Biochemist: The target is the LPS export ABC transporter periplasmic protein LptC from Chlorobiaceae, possibly just one domain: MLSGCGNPVKERRSPETGFIGLDHPVQESWKVRIALTENGVRRGVIEAGHGAEYRKNKSSEHHLDQGVRVDLFDINGHTTTTISAGKAVVHDNQDIEAEGNVIITSEGSTVIKTEYVKRTAKDKMIRSERFVTITRPGETIRGEGFETDQALRRYRIFRGSGESFIKQ

The starting design is a 64-residue minibinder: NPKKKHNKVKIIPSGGDAEIEIDREDDNDDEVTIKIYFDGQIIPIKLKADEDTDIEVKLKPKKQ

Structure prediction before any mutation:
Amino acid sequence: MLSGCGNPVKERRSPETGFIGLDHPVQESWKVRIALTENGVRRGVIEAGHGAEYRKNKSSEHHLDQGVRVDLFDINGHTTTTISAGKAVVHDNQDIEAEGNVIITSEGSTVIKTEYVKRTAKDKMIRSERFVTITRPGETIRGEGFETDQALRRYRIFRGSGESFIKQ
Amino acid sequence: NPKKKHNKVKIIPSGGDAEIEIDREDDNDDEVTIKIYFDGQIIPIKLKADEDTDIEVKLKPKKQ
Repeated sequence: MLSGCGNPVKERRSPETGFIGLDHPVQESWKVRIALTENGVRRGVIEAGHGAEYRKNKSSEHHLDQGVRVDLFDINGHTTTTISAGKAVVHDNQDIEAEGNVIITSEGSTVIKTEYVKRTAKDKMIRSERFVTITRPGETIRGEGFETDQALRRYRIFRGSGESFIKQ
Repeated sequence: NPKKKHNKVKIIPSGGDAEIEIDREDDNDDEVTIKIYFDGQIIPIKLKADEDTDIEVKLKPKKQ
């Protein structure tokens, strides 16, 4: 019992909100940076303005907001893909869900825009069931859902249409 | 006249849904392979930088 602490803040440390479904984070941070690793090798970096870790039973999640940027690297440490979003959730298995004005760019000129994606750490694929626009110079393809490899070199668009173009 | 060329394919589905697969070669951005899956058929299209291509692919389901 923290009766001696005297916290008059709006947070109200007592259990007043514990029964209405609001969880308190176990840790809060600003200007967050999280490394993604695979077999001891850095495969990416996640940055955000604010982050909060929540523990739910046997697992935890990092909820990131105030601008999220994910940089994904190849084996040589060169950035191959950047994802930006308004917010994201990073899971214990390093799966990443990103939401809010999601923009994915690669070293090439391919840009994917959508409202939600999930990158699965197991296969490194990026997927969504939301409306998507995929653009390159002079090229626009739209669909309701997509999946792509991390480099945006091979991708599949569901219920798709549009124009594809190759520049000389 | 190599300065500006258009190799473009428009994909216009009607009466069904198209799944579009795009595959760009790792070593060469001068070529793209497109596969369109529609009504149980696969329509392969290859675009190359040294060709002039401007086509429309209008997709309609087969009639029974």

How does it sit?

Structural biologist: Its first strand pairs with the target's Gly162, Ser164 and Ile166, and its second with Tyr155 and Ile157, with salt bridges alongside. All structures and binding effects here come from prediction, not laboratory testing. Each candidate is compared with the working design, the best so far, and replaces it only by improving on it.

Biochemist: Does threonine in place of Glu19 make the binder less effective?

Structural biologist: No, it is predicted to be more effective, and we carry it forward. This second-strand position loses a salt bridge to the target's Arg156 but still rests against Arg156 and Phe158. Threonine's preference for strands may outweigh that loss.

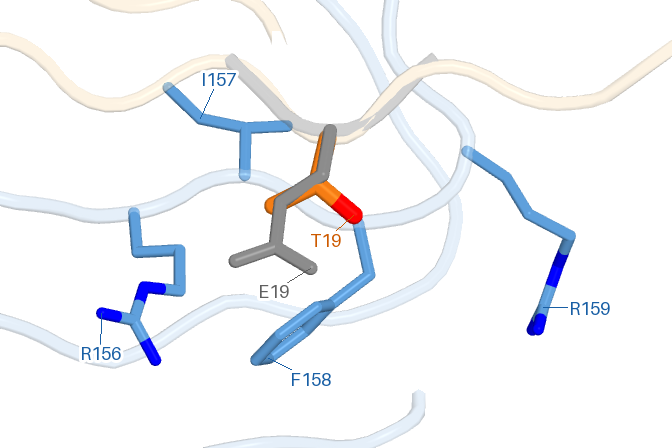
Threonine in place of Glu19 near Arg156 and Phe158, with the old side chain gray, the new orange and target residues blue. The close-ups each come from a single predicted structure, whose polar contacts are dashed; the text follows the consensus of the predictions, so the two can differ.

Biochemist: How does histidine in place of Ala18 alter recognition?

Structural biologist: Predicted recognition worsens. This loop alanine makes backbone hydrogen bonds with the target's Arg159 and Gly160. Histidine lies against both, but its side chain takes over the bond to Gly160, suggesting that bulk disturbs the backbone pairing.

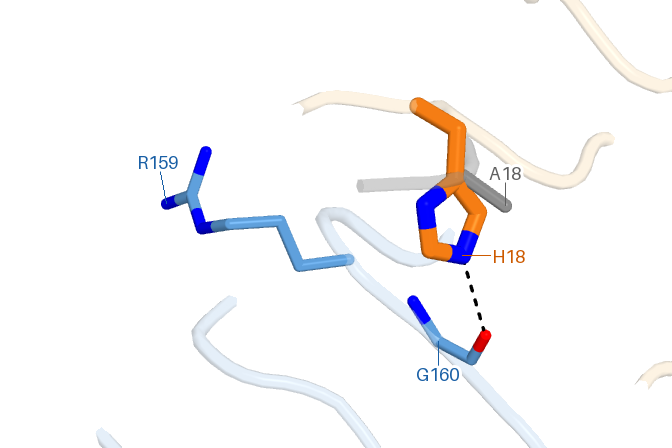
Histidine in place of Ala18, beside the target's Arg159 and Gly160.

Biochemist: Give me a call on glycine in place of Ala18: keep, cut or indifferent?

Structural biologist: Cut; modelled binding worsens. Both backbone bonds survive, though the binder's Asp27 loses a salt bridge to the target's Arg153. Glycine may leave the loop too flexible.

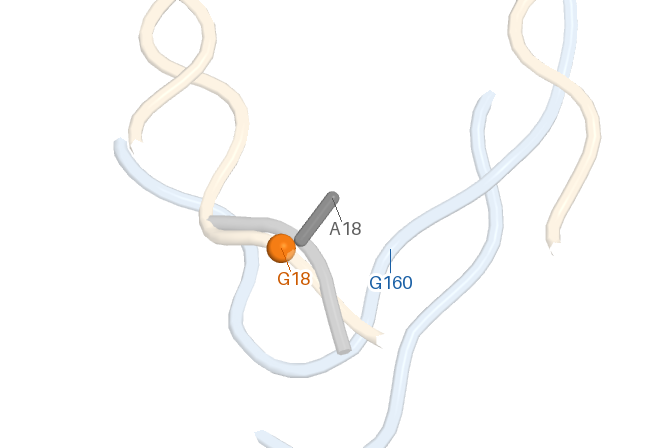
Glycine in place of Ala18, beside the target's Gly160.

Biochemist: Would aspartate in place of Glu25 tighten or loosen the grip?

Structural biologist: Neither, the prediction suggests. This loop glutamate only grazes the target's Arg153, and the shorter aspartate makes no lasting contact, so little seems at stake.

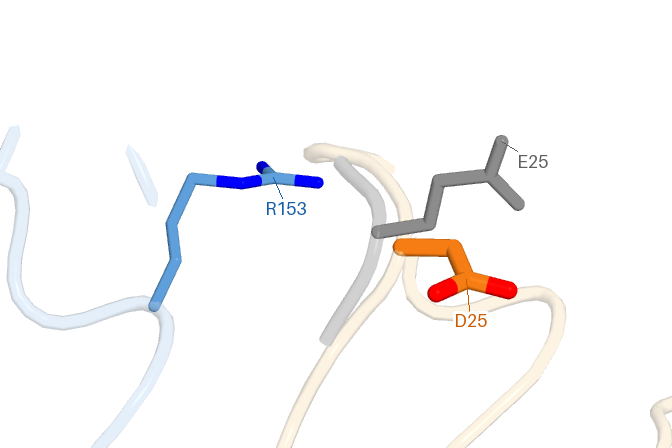
Aspartate in place of Glu25, near the target's Arg153.

Biochemist: Does lysine in place of Arg24 make the binder less effective?

Structural biologist: Yes, less effective in the model. This loop arginine forms a salt bridge with the target's Glu139 and lies against Arg136 despite their like charges. Lysine loses both interactions and gains a hydrogen bond to the target's Thr110, while staying near Arg136's charge. Arginine's broad, flat tip probably suits this spot better.

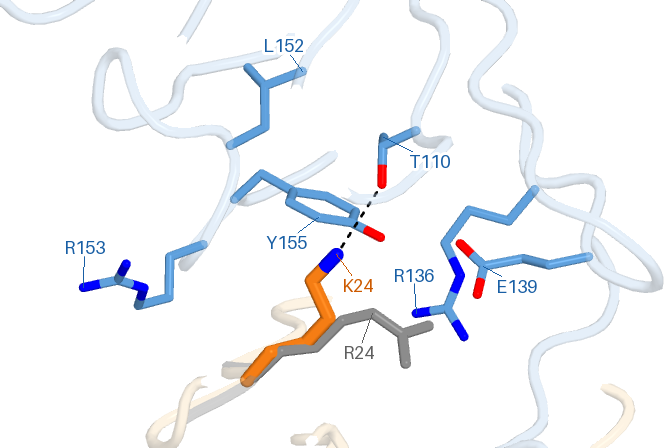
Lysine in place of Arg24, among the target's Thr110, Arg136, Glu139 and Arg153.

Biochemist: What does alanine in place of Asp23 do to recognition?

Structural biologist: Predicted recognition is essentially unchanged. This second-strand position still touches the target's Arg154 but loses their salt bridge, while the binder's Arg24 gains a hydrogen bond to the target's Tyr155. The bridge appears dispensable.

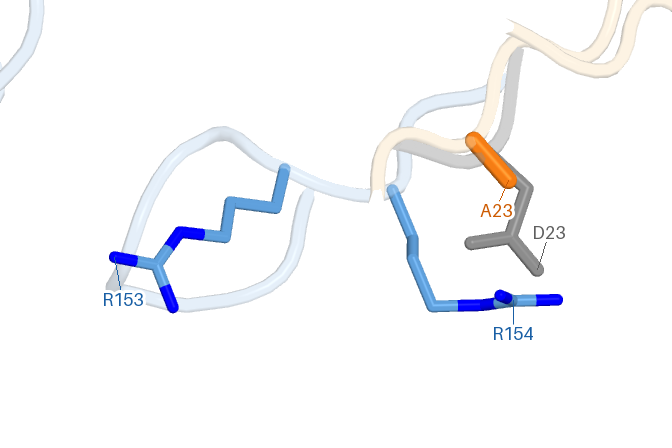
Alanine in place of Asp23, beside the target's Arg153 and Arg154.

Biochemist: Keep or cut glutamine in place of Ala18?

Structural biologist: Cut; computed binding worsens. Glutamine retains both backbone bonds and adds contacts with the target's Arg159 and Gly160, but the binder's Thr19 comes off the target's Arg156. Alanine may best balance compactness and stiffness here.

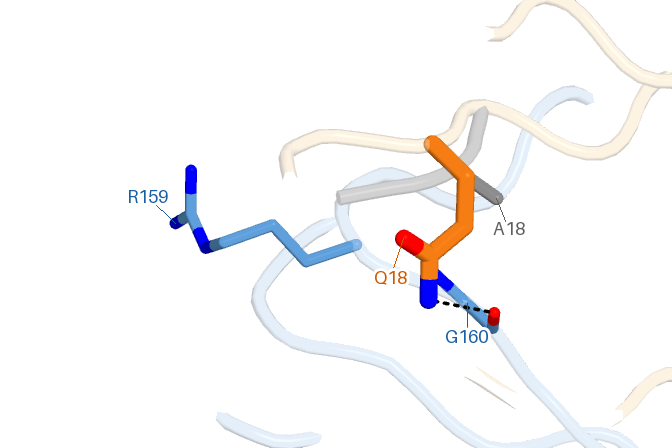
Glutamine in place of Ala18, beside the target's Arg159 and Gly160.

Biochemist: Would tyrosine in place of Lys10 tighten or loosen the grip?

Structural biologist: Loosen it, by prediction. This first-strand lysine forms a salt bridge with the target's Glu163. Tyrosine still touches that glutamate but offers no positive charge, which plausibly explains the drop.

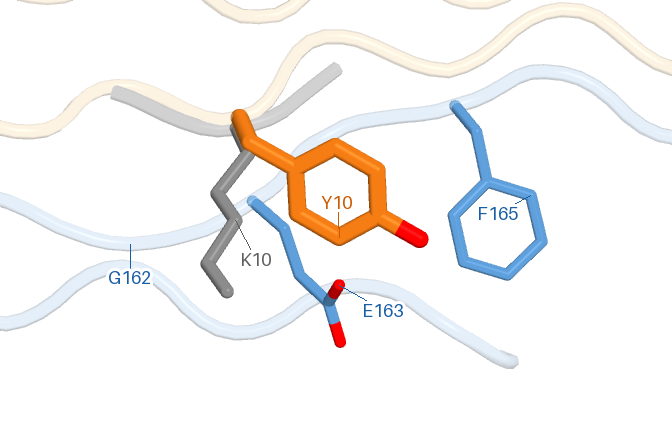
Tyrosine in place of Lys10, near the target's Glu163 and Phe165.

Biochemist: Is the binder less effective with serine in place of Asn7?

Structural biologist: No, it is predicted to be far more effective, and this becomes the working design. Just before the mutation, this first-strand asparagine only brushes the target's Ser164 through Ile166. Serine makes a backbone hydrogen bond with Ile166, as asparagine does in the starting design. The binder's Lys5 also gains hydrogen bonds to the target's Gln168, and its His6 meets Lys167. A smaller side chain seems to let the strands close together.

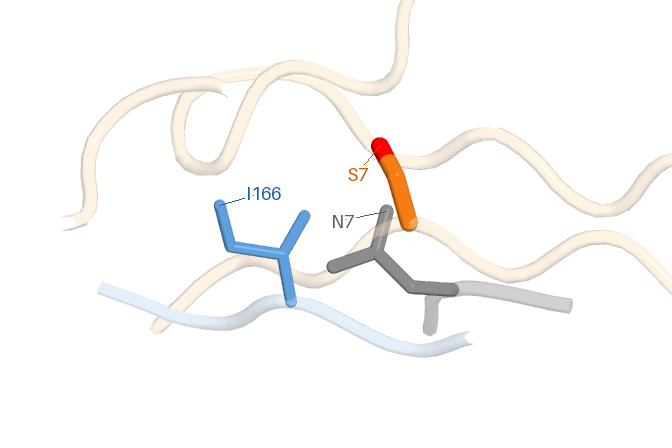
Serine in place of Asn7, beside the target's Ile166.

Biochemist: How does valine in place of Ser7 affect recognition?

Structural biologist: Modelled recognition worsens sharply. The backbone bond to the target's Ile166 disappears, and the binder's Leu47 and Ala49 lose contact with the target's Ser164 and Ile166, respectively. Valine usually suits strands, but its branched side chain probably cannot fit here.

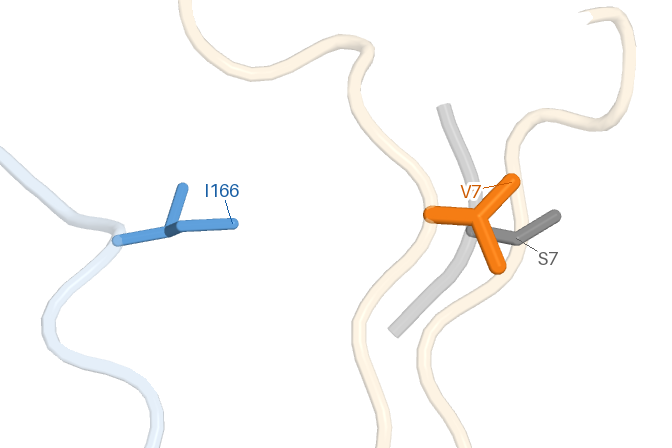
Valine in place of Ser7, near the target's Ile166.

Biochemist: What is your call on arginine in place of Lys8, valine in place of Ile22, serine in place of Glu25 and glycine in place of Asp29, together?

Structural biologist: Keep all four; predicted binding improves. On the first strand, Arg8 retains contact with the target's Phe165, adding a salt bridge to Glu163 and a hydrogen bond to Gly138's backbone. On the second, Val22 stays paired with the target's Tyr155 but loses Ile141. In the loop, Ser25 gives up a salt bridge that glutamate by now makes with the target's Arg154, and position 29 remains peripheral. No single mutation can take the credit.

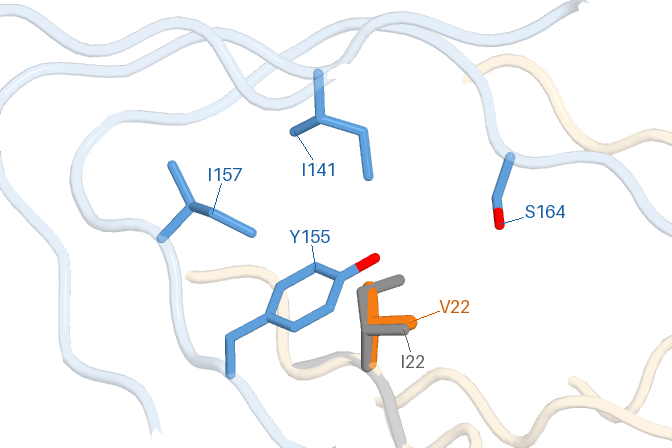
Valine in place of Ile22, among the target's Ile141, Tyr155, Ile157 and Ser164.

Biochemist: Would asparagine in place of Pro2 tighten or loosen the grip?

Structural biologist: Neither is expected. This position lies in the binder's N-terminal tail, where neither residue holds a stable contact with the target.

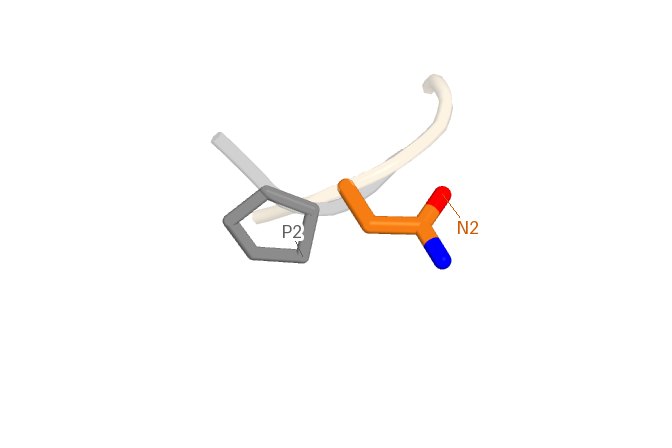
Asparagine in place of Pro2, with no target residue close enough to draw.

Biochemist: Does tryptophan in place of Leu47 make the binder less effective?

Structural biologist: Yes, far less effective in the prediction. This fourth-strand leucine sits against the target's Ser164, whereas tryptophan meets Ile166. The binder's Lys5, His6 and Arg24 lose interactions with the target's Gln168, Lys167 and Phe165, respectively. The large ring may wedge that stretch away.

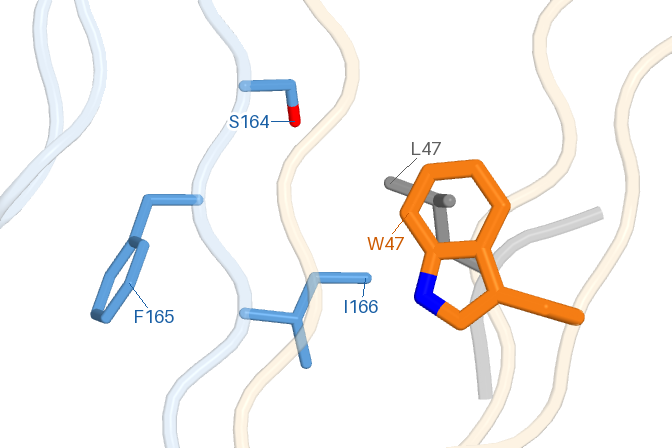
Tryptophan in place of Leu47, beside the target's Ser164, Phe165 and Ile166.

Biochemist: How does serine in place of Lys3 alter recognition?

Structural biologist: Computed recognition stays about the same. Either tail residue merely skims the target's Gln168, so the charge seems unimportant.

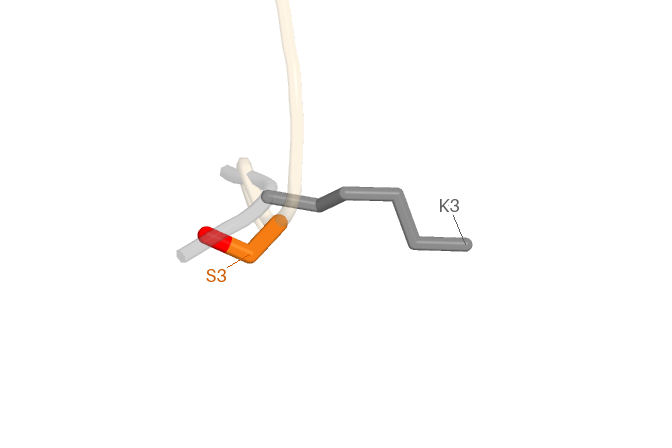
Serine in place of Lys3, with no target residue close enough to draw.

Biochemist: Alanine in place of Ser7: keep, cut or indifferent?

Structural biologist: Indifferent; predicted binding is flat, so serine stays. Alanine preserves the backbone bond to the target's Ile166. Set beside asparagine and valine, this suggests that small size matters more than serine's hydroxyl.

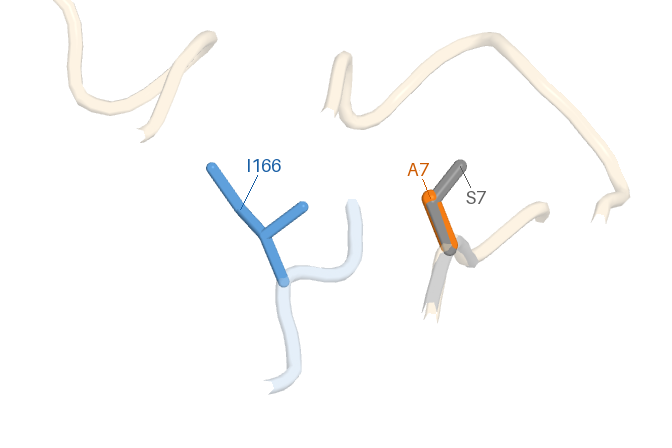
Alanine in place of Ser7, beside the target's Ile166.

Biochemist: Would arginine in place of Lys4, aspartate in place of Ala18, phenylalanine in place of Gly29 and isoleucine in place of Glu31 together tighten or loosen the grip?

Structural biologist: Loosen it greatly, the model says. Arg4 in the tail settles against the target's Gln168, while loop position 29 and third-strand position 31 still hardly reach Ile166. Asp18, like histidine earlier, trades backbone pairing with the target's Gly160 for a side-chain bond. That makes it a suspect, but this candidate cannot isolate the cause.

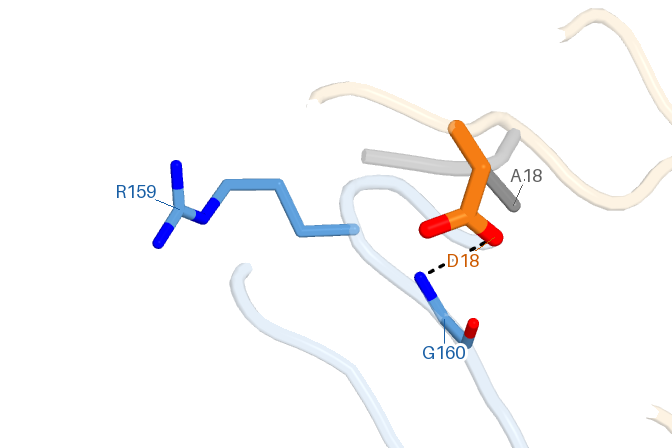
Aspartate in place of Ala18, beside the target's Arg159 and Gly160.

Biochemist: Is the binder less effective with tyrosine in place of Ser7, tyrosine in place of Val9, histidine in place of Ile11 and glutamate in place of Asp27?

Structural biologist: Yes, it is predicted to be far less effective, and no reliable bound arrangement emerges. Beforehand, first-strand positions 7, 9 and 11 pair with the target's Ile166, Ser164 and Gly162, while loop residue Asp27 scarcely touches Arg153. Three rings might crowd that pairing, but there are no trustworthy new contacts to confirm it.

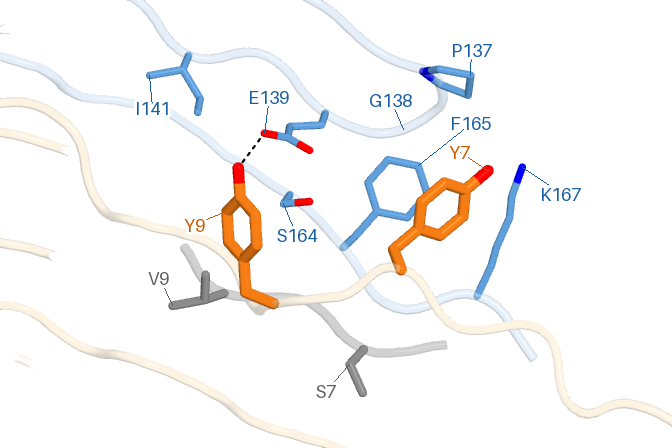
Tyrosines in place of Val9 and Ser7, near the target's Glu139, Ile141, Ser164 and Phe165.

Biochemist: Which design is best overall?

Structural biologist: The one carrying Ser7, Arg8, Thr19, Val22, Ser25 and Gly29, predicted to bind far better than the start, with a confidently modelled interface: NPKKKHSRVKIIPSGGDATIEVDRSDDNGDEVTIKIYFDGQIIPIKLKADEDTDIEVKLKPKKQ

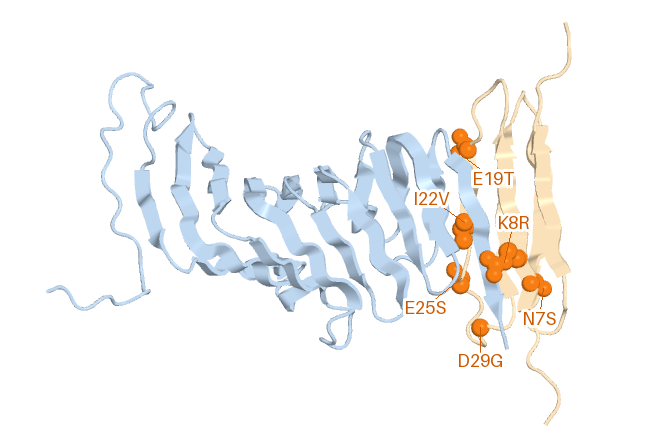
The final complex, with the target pale blue, the binder pale orange and side chains that differ from the start as orange spheres.

Biochemist: So what does this target want from a binder?

Structural biologist: The predictions favor backbone pairing along two stretches: binder positions 5, 7, 9 and 11 with the target's Gln168, Ile166, Ser164 and Gly162, and positions 18, 20, 22 and 24 with its Gly160 back to Arg153.

On the binder, they favor serine or alanine at 7, alanine at 18, threonine at 19 and leucine over tryptophan at 47. Lysine at 10 suits the target's Glu163, and arginine at 24 its Glu139. Arginine at 8 also reaches Glu163, though its benefit is not isolated. Binder positions 2, 3, 23 and 25 appear tolerant.

Avoid branching or bulk at 7, glycine or larger residues at 18, and extra contacts that come at the expense of backbone pairing.